Student: This nanobody is designed against a DUF4844 domain-containing protein from Pseudoalteromonas. How does it sit?

Target: MYDPLEDIIDQKLDVSDETVRSLISLSKGDLFSDLPGEIPGEKEMLIEHFQTVIDAIIQGIVANPSKLWVFTIIQTALIEIDGEDTETKEHFGDHIEMIMDVLSIESSDGLLGHYL

Starting nanobody: QVQLVESGGGSVQAGGSLRLSCAASGRNFDRLNMAWFRQAPGKERENVAVIWAVNGNTYYAESVKGRFTISRDNAKNTVYLQMNSLKPEDTAVYYCAAQRRYWDYSTGASNFPYWGQGTQVTVSS

Predicted complex (target, then binder):
Amino acid sequence: MYDPLEDIIDQKLDVSDETVRSLISLSKGDLFSDLPGEIPGEKEMLIEHFQTVIDAIIQGIVANPSKLWVFTIIQTALIEIDGEDTETKEHFGDHIEMIMDVLSIESSDGLLGHYL
Amino acid sequence: QVQLVESGGGSVQAGGSLRLSCAASGRNFDRLNMAWFRQAPGKERENVAVIWAVNGNTYYAESVKGRFTISRDNAKNTVYLQMNSLKPEDTAVYYCAAQRRYWDYSTGASNFPYWGQGTQVTVSS
Repeated sequence: MYDPLEDIIDQKLDVSDETVRSLISLSKGDLFSDLPGEIPGEKEMLIEHFQTVIDAIIQGIVANPSKLWVFTIIQTALIEIDGEDTETKEHFGDHIEMIMDVLSIESSDGLLGHYL
Repeated sequence: QVQLVESGGGSVQAGGSLRLSCAASGRNFDRLNMAWFRQAPGKERENVAVIWAVNGNTYYAESVKGRFTISRDNAKNTVYLQMNSLKPEDTAVYYCAAQRRYWDYSTGASNFPYWGQGTQVTVSS
């Protein structure tokens, strides 16, 4: 079975105290505020999956400053939302991109495109 | 959801210039990879230029390199294609297209889910 993690080109991430503070600030922000949905529970479900990912990254990024490691964690949430509609996935993807911005990761090497 | 509307097409003599504009609506324009494609009669749609959201870098098809310039204005949610030194073989319908940043550096038409209606560019010899 194909695993898109196999295509990730790993890179060492430059993780500073400011990097960790920025991740924490992101995790405490107004998540999924632009979600237009009137679907009960959808926003809370997305927040739960995103919070699981960003909390794990915050806890481990200093010890694991690796793009591959980060995407191993992100993949777990992408699998959970795979059944959602296109708009829901786009909002989730936008928030994952915010994590990538904080970590100076430009590309998911196809991982996000595979699931989203 | 992204909606794209092109403008600026028309007829011009060979050696002339045109500037195409594409107004985008929808959320998070600054997170979109923006592109221009073109399709001449009887030919497949081909990528002309891309401007990447993540770094602002550009890609150009070899046939237009040095003559065409793609640019974006995130404040106006607009992407442009400046076309100089136009040739009859540039005659085509030009399409604005968009994909989410997470499509990475994909340039094929099948990787762009959002398209404008197209604008005709005709270059006379």

Tutor: Every structure and binding effect here is computed, not measured. Numbering is sequential along each chain, not by antibody convention.

The nanobody covers an acidic helix and neighbouring loop. In CDR1, Arg27 and Asn28 engage target Asp94, while Arg31 forms salt bridges with Glu97 and Asp101. CDR2's Val54 rests on target Glu106. In CDR3, Arg100 pairs with target Asp94 and Arg101 with Asp101, Tyr102 lies against Leu112 and Leu116, and Asp104 hydrogen-bonds to Ser107.

Student: Does R31Y/Y102G/Y105H bind tighter or looser than the start?

Tutor: Far looser, by prediction, with no reliable pose. Tyr31 lacks arginine's charge, Gly102 has no ring to cover the target's leucines, and His105 replaces a hydrogen-bond partner of target Glu106. Any could be responsible.

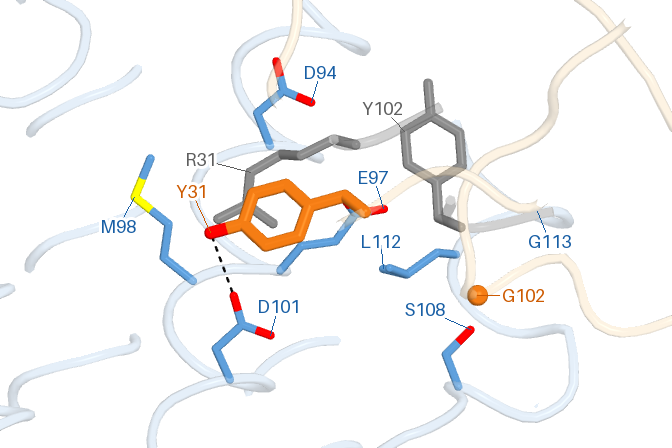
Y102G and R31Y near target Glu97, Asp101 and Leu112, with old side chains gray, new ones orange and target residues blue. Here and below, any dashes link polar atoms that lie close in one sampled model; the description keeps to bonds found in a majority of the models.

Student: Is binding up, down or flat after V54A/Y105W/A109E?

Tutor: Predicted up, making this the incumbent, the design we build on. Trp105 trades tyrosine's hydrogen bond for packing on target Glu106 and Ser107. Ala54 still touches Glu106, and Glu109 makes no steady contact. The larger ring may help, but its effect isn't isolated.

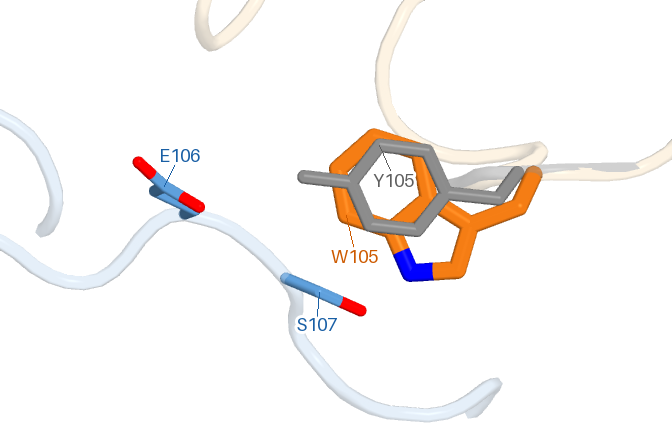
Y105W beside target Glu106 and Ser107.

Student: Can I order R27S/N28R/Y102D without losing binding?

Tutor: No, expect a steep drop. Placement becomes uncertain. Ser27 gives up salt bridges to target Asp34 and Asp94, Arg28 replaces another Asp94 partner, and Asp102 brings charge to a leucine patch.

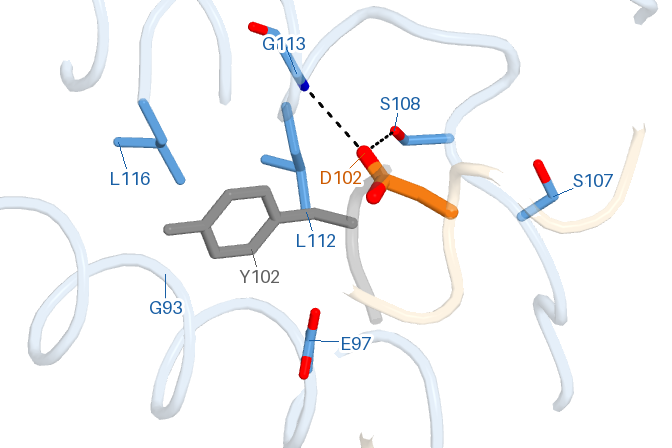
Y102D near target Glu97, Leu112 and Leu116.

Student: How would R27Q/N28D/R31Q/A54R change the interaction?

Tutor: It would greatly weaken it in the model, leaving no convincing pose. The glutamines remove CDR1's positive charges, and Asp28 replaces a hydrogen-bond donor with a charge likely to repel target Asp94. Arg54, near target Glu106, doesn't rescue it.

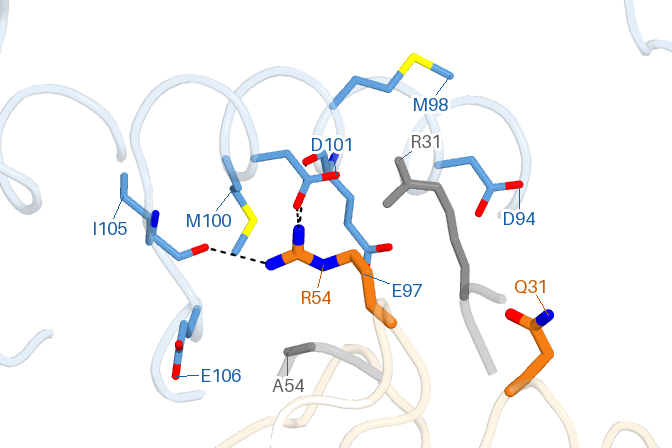
A54R and R31Q near target Glu97, Asp101 and Glu106.

Student: What does R31K/N55A/Y102F do to binding strength?

Tutor: Predicted strength falls sharply, and the pose is unresolved. Lys31 keeps the charge and Phe102 the ring, but Ala55 cannot hydrogen-bond to target Glu106 as asparagine does. Even modest substitutions can be costly together.

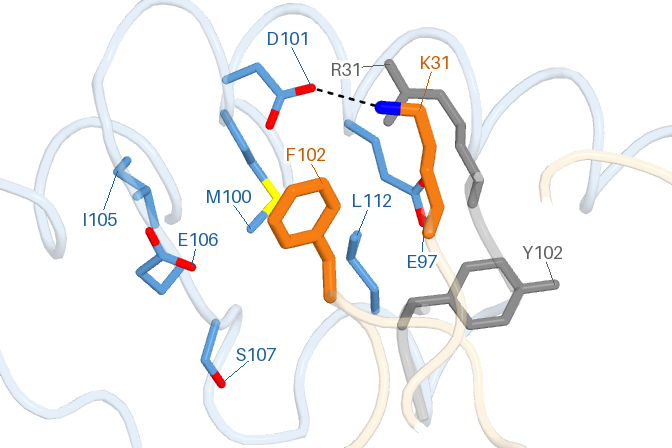
Y102F and R31K near target Glu97, Asp101 and Leu112.

Student: Is R31K/R101G/Y114T tighter or looser than the incumbent?

Tutor: Much looser, as modelled, without a dependable pose. Gly101 forfeits arginine's packing on target Glu97, salt bridge to Asp101 and hydrogen bond to the Ile105 backbone. That is my main suspect, though Lys31 is also present and Thr114 may not reach target Glu90 as tyrosine does.

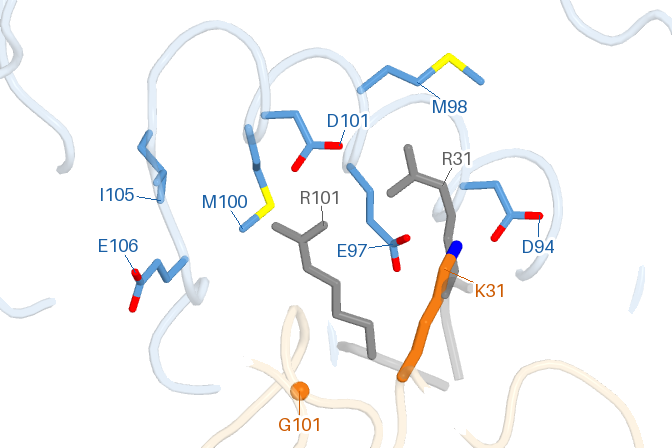
R101G and R31K near target Glu97, Asp101 and Ile105.

Student: Up, down or flat after N28Y/R100K?

Tutor: Predicted about flat, so the incumbent stays. Lys100 keeps the salt bridge to target Asp94. Tyr28 swaps its hydrogen bond from Asp94 to Asp34 and packs against both and Met98, while the binder's Arg27 loses its Asp94 bridge. Gains and losses may cancel.

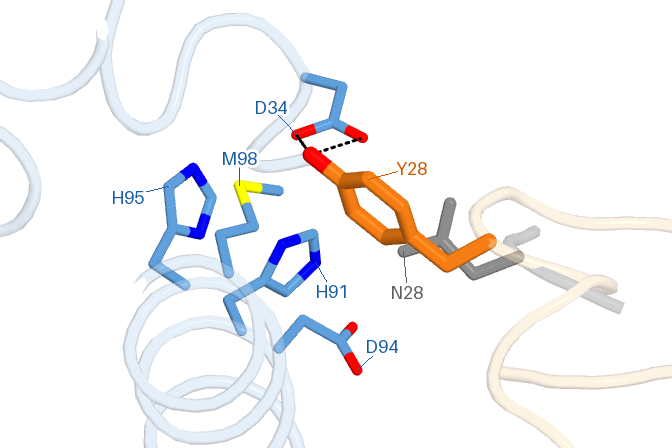
N28Y among target Asp34, Asp94 and Met98.

Student: Is R27I/N28G/R31G safe to order?

Tutor: No, binding is expected to fall steeply. No clear pose emerges, plausibly because these CDR1 side chains can no longer offer charge or hydrogen bonds to target Asp94, Glu97 and Asp101.

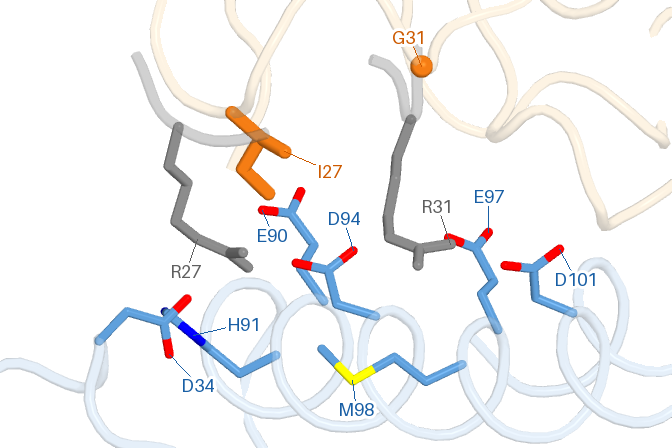
R27I and R31G near target His91, Asp94 and Glu97.

Student: How would N55H/R100H affect the interaction?

Tutor: It should weaken it greatly, and the model cannot settle on a pose. Histidine is shorter than arginine and mostly neutral, so His100 probably loses the bridge to target Asp94. His55 may also disturb the hydrogen bond to target Glu106.

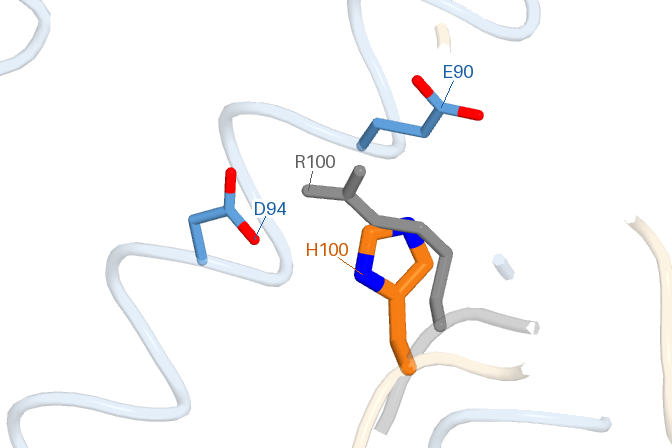
R100H near target Glu90 and Asp94.

Student: What is the impact of R31H/W52F/G108E/P113S?

Tutor: Computed binding strength increases, giving a new incumbent. His31 still packs on target Asp94 and hydrogen-bonds to Glu97, but arginine's salt bridges are gone, so they aren't essential here. Phe52, Glu108 and Ser113 make no steady contact. The binder's Tyr102 gains packing on target Gly113 but loses its backbone bond to Glu97. The contacts don't clearly explain the improvement.

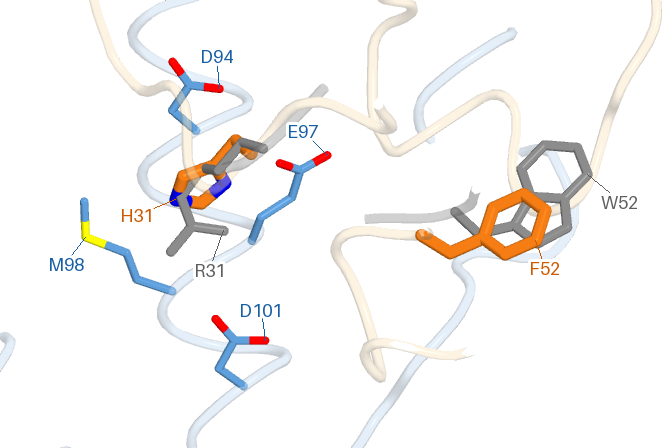
R31H and W52F, with target Asp94, Glu97 and Asp101.

Student: Tighter or looser with W103Y/N111D?

Tutor: Predicted tighter, and this becomes the incumbent. Neither position steadily touches the target before or after. An effect on CDR3's shape is possible, but that is conjecture.

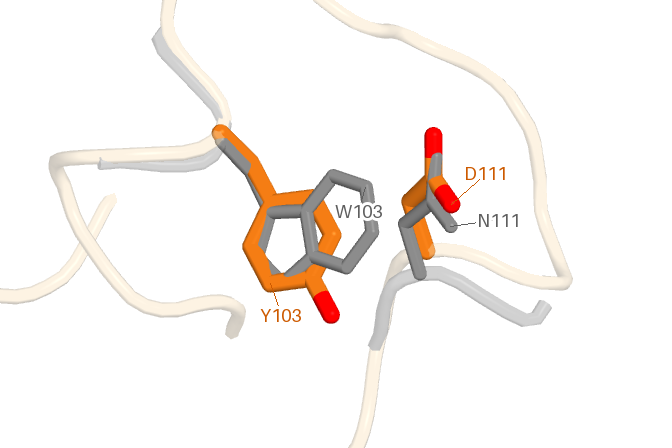
W103Y and N111D, with no target residue close enough to draw.

Student: Which way does binding go after R100K/D104Y?

Tutor: Far down, in the prediction. Tyr104 packs on target Gly110 and Gly113 instead of hydrogen-bonding to Ser107. The pose shifts, and the binder's Lys100 and His31 lose their hold on the helix. Since R100K was tolerated earlier, albeit in another background, I suspect the bulky tyrosine.

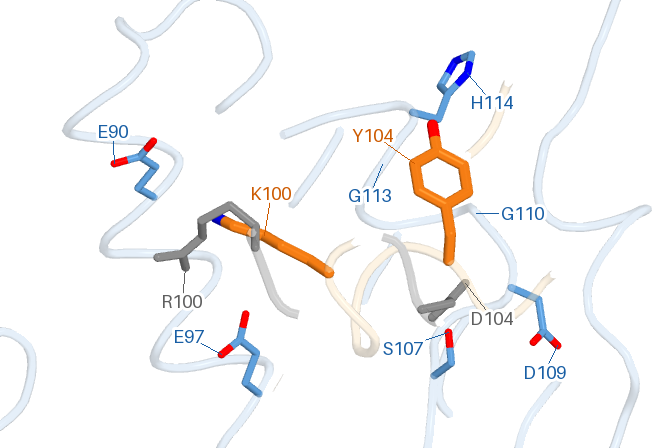
D104Y and R100K near target Glu90, Ser107 and Gly110.

Student: Can I order R27K/R100K/D104A without worry?

Tutor: No, a large loss is predicted, with no trustworthy pose. The lysines preserve charge for target Asp94 but lack arginine's broad hydrogen-bonding tip, and Ala104's side chain cannot bond to target Ser107.

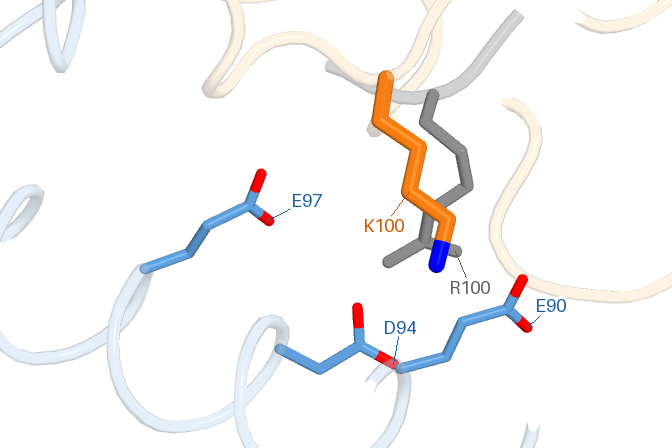
R100K near target Glu90, Asp94 and Glu97.

Student: How would N28T/S106P change things?

Tutor: It would weaken modelled binding greatly. Thr28 only grazes target Asp94, where asparagine packs and hydrogen-bonds, and the binder's Asn55 loses its bond to target Glu106. Pro106, like the serine before it, has no steady contact, but it could distort CDR3.

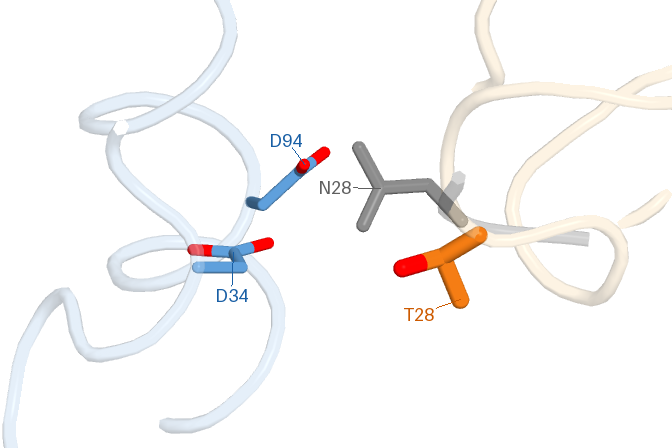
N28T near target Asp34 and Asp94.

Student: What does H31R/D104L/W105K do to binding strength?

Tutor: Predicted strength decreases sharply. Arg31 gains salt bridges to target Asp94 and Glu97, and Lys105 to Glu106. But Leu104 merely brushes target Ser107, the pose shifts, and the binder's Ala54 and Asn55 leave Glu106. Added charge pairs apparently cannot make up for the altered fit.

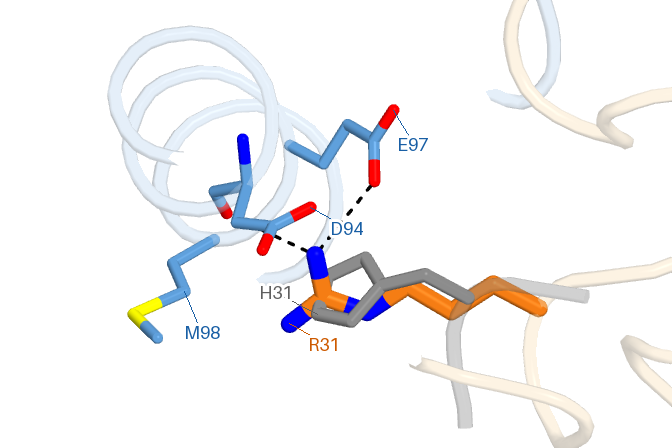
H31R near target Asp94, Glu97 and Met98.

Student: Is H31N/R100N tighter or looser?

Tutor: Looser by prediction, though not drastically. Asn31 hydrogen-bonds to target Asp94 rather than Glu97, and Asn100 trades the Asp94 salt bridge for a hydrogen bond and packing at Glu90. Neutral amides seem to be only partial substitutes here.

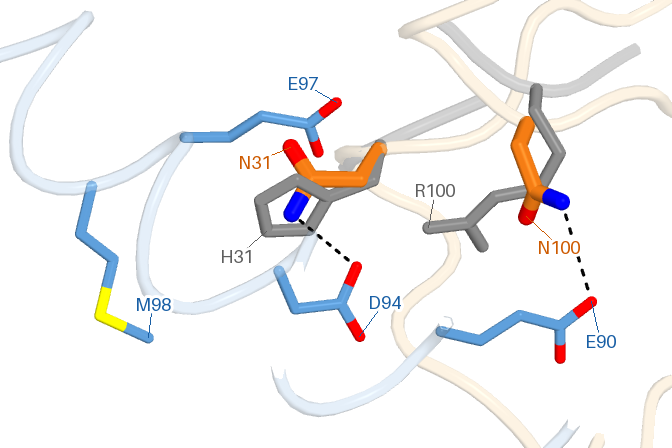
H31N and R100N near target Glu90, Asp94 and Glu97.

Student: Which design comes out best?

Tutor: The one carrying V54A/Y105W/A109E, R31H/W52F/G108E/P113S and W103Y/N111D. It has a confidently modelled interface and far better predicted binding than the start.

Final nanobody: QVQLVESGGGSVQAGGSLRLSCAASGRNFDHLNMAWFRQAPGKERENVAVIFAANGNTYYAESVKGRFTISRDNAKNTVYLQMNSLKPEDTAVYYCAAQRRYYDWSTEESDFSYWGQGTQVTVSS

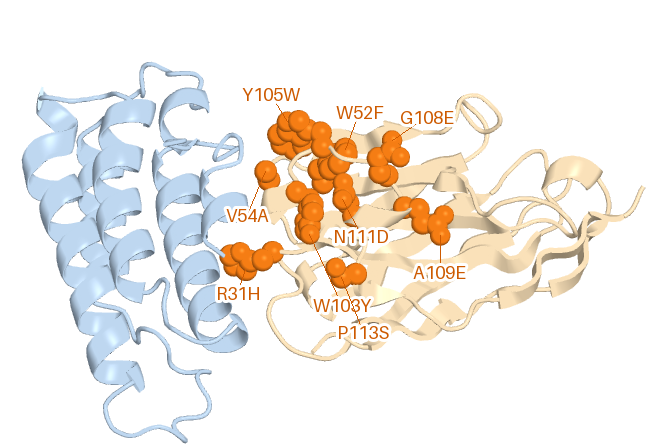
The final complex, with the target pale blue, the binder pale orange and side chains changed from the start as orange spheres.

Student: So what does this target want?

Tutor: The predictions favor positive charges and hydrogen-bond donors along its acidic helix: binder Arg27, Asn28 and Arg100 around target Asp94, His31 at Glu97, and Arg101 at Asp101. Tyr28 with Lys100 is also tolerated. Beyond the helix, they favor binder Tyr102 over the target's leucines, a small polar Asp104 at Ser107, and Ala54, Asn55 and Trp105 around Glu106.

They disfavor stripping CDR1's charges and polar groups, and every variant replacing binder Arg27, Asn55, Arg101, Tyr102 or Asp104 fares much worse. Mutations always come in groups, so individual roles remain inferences. Avoid adding salt bridges at the expense of the pose.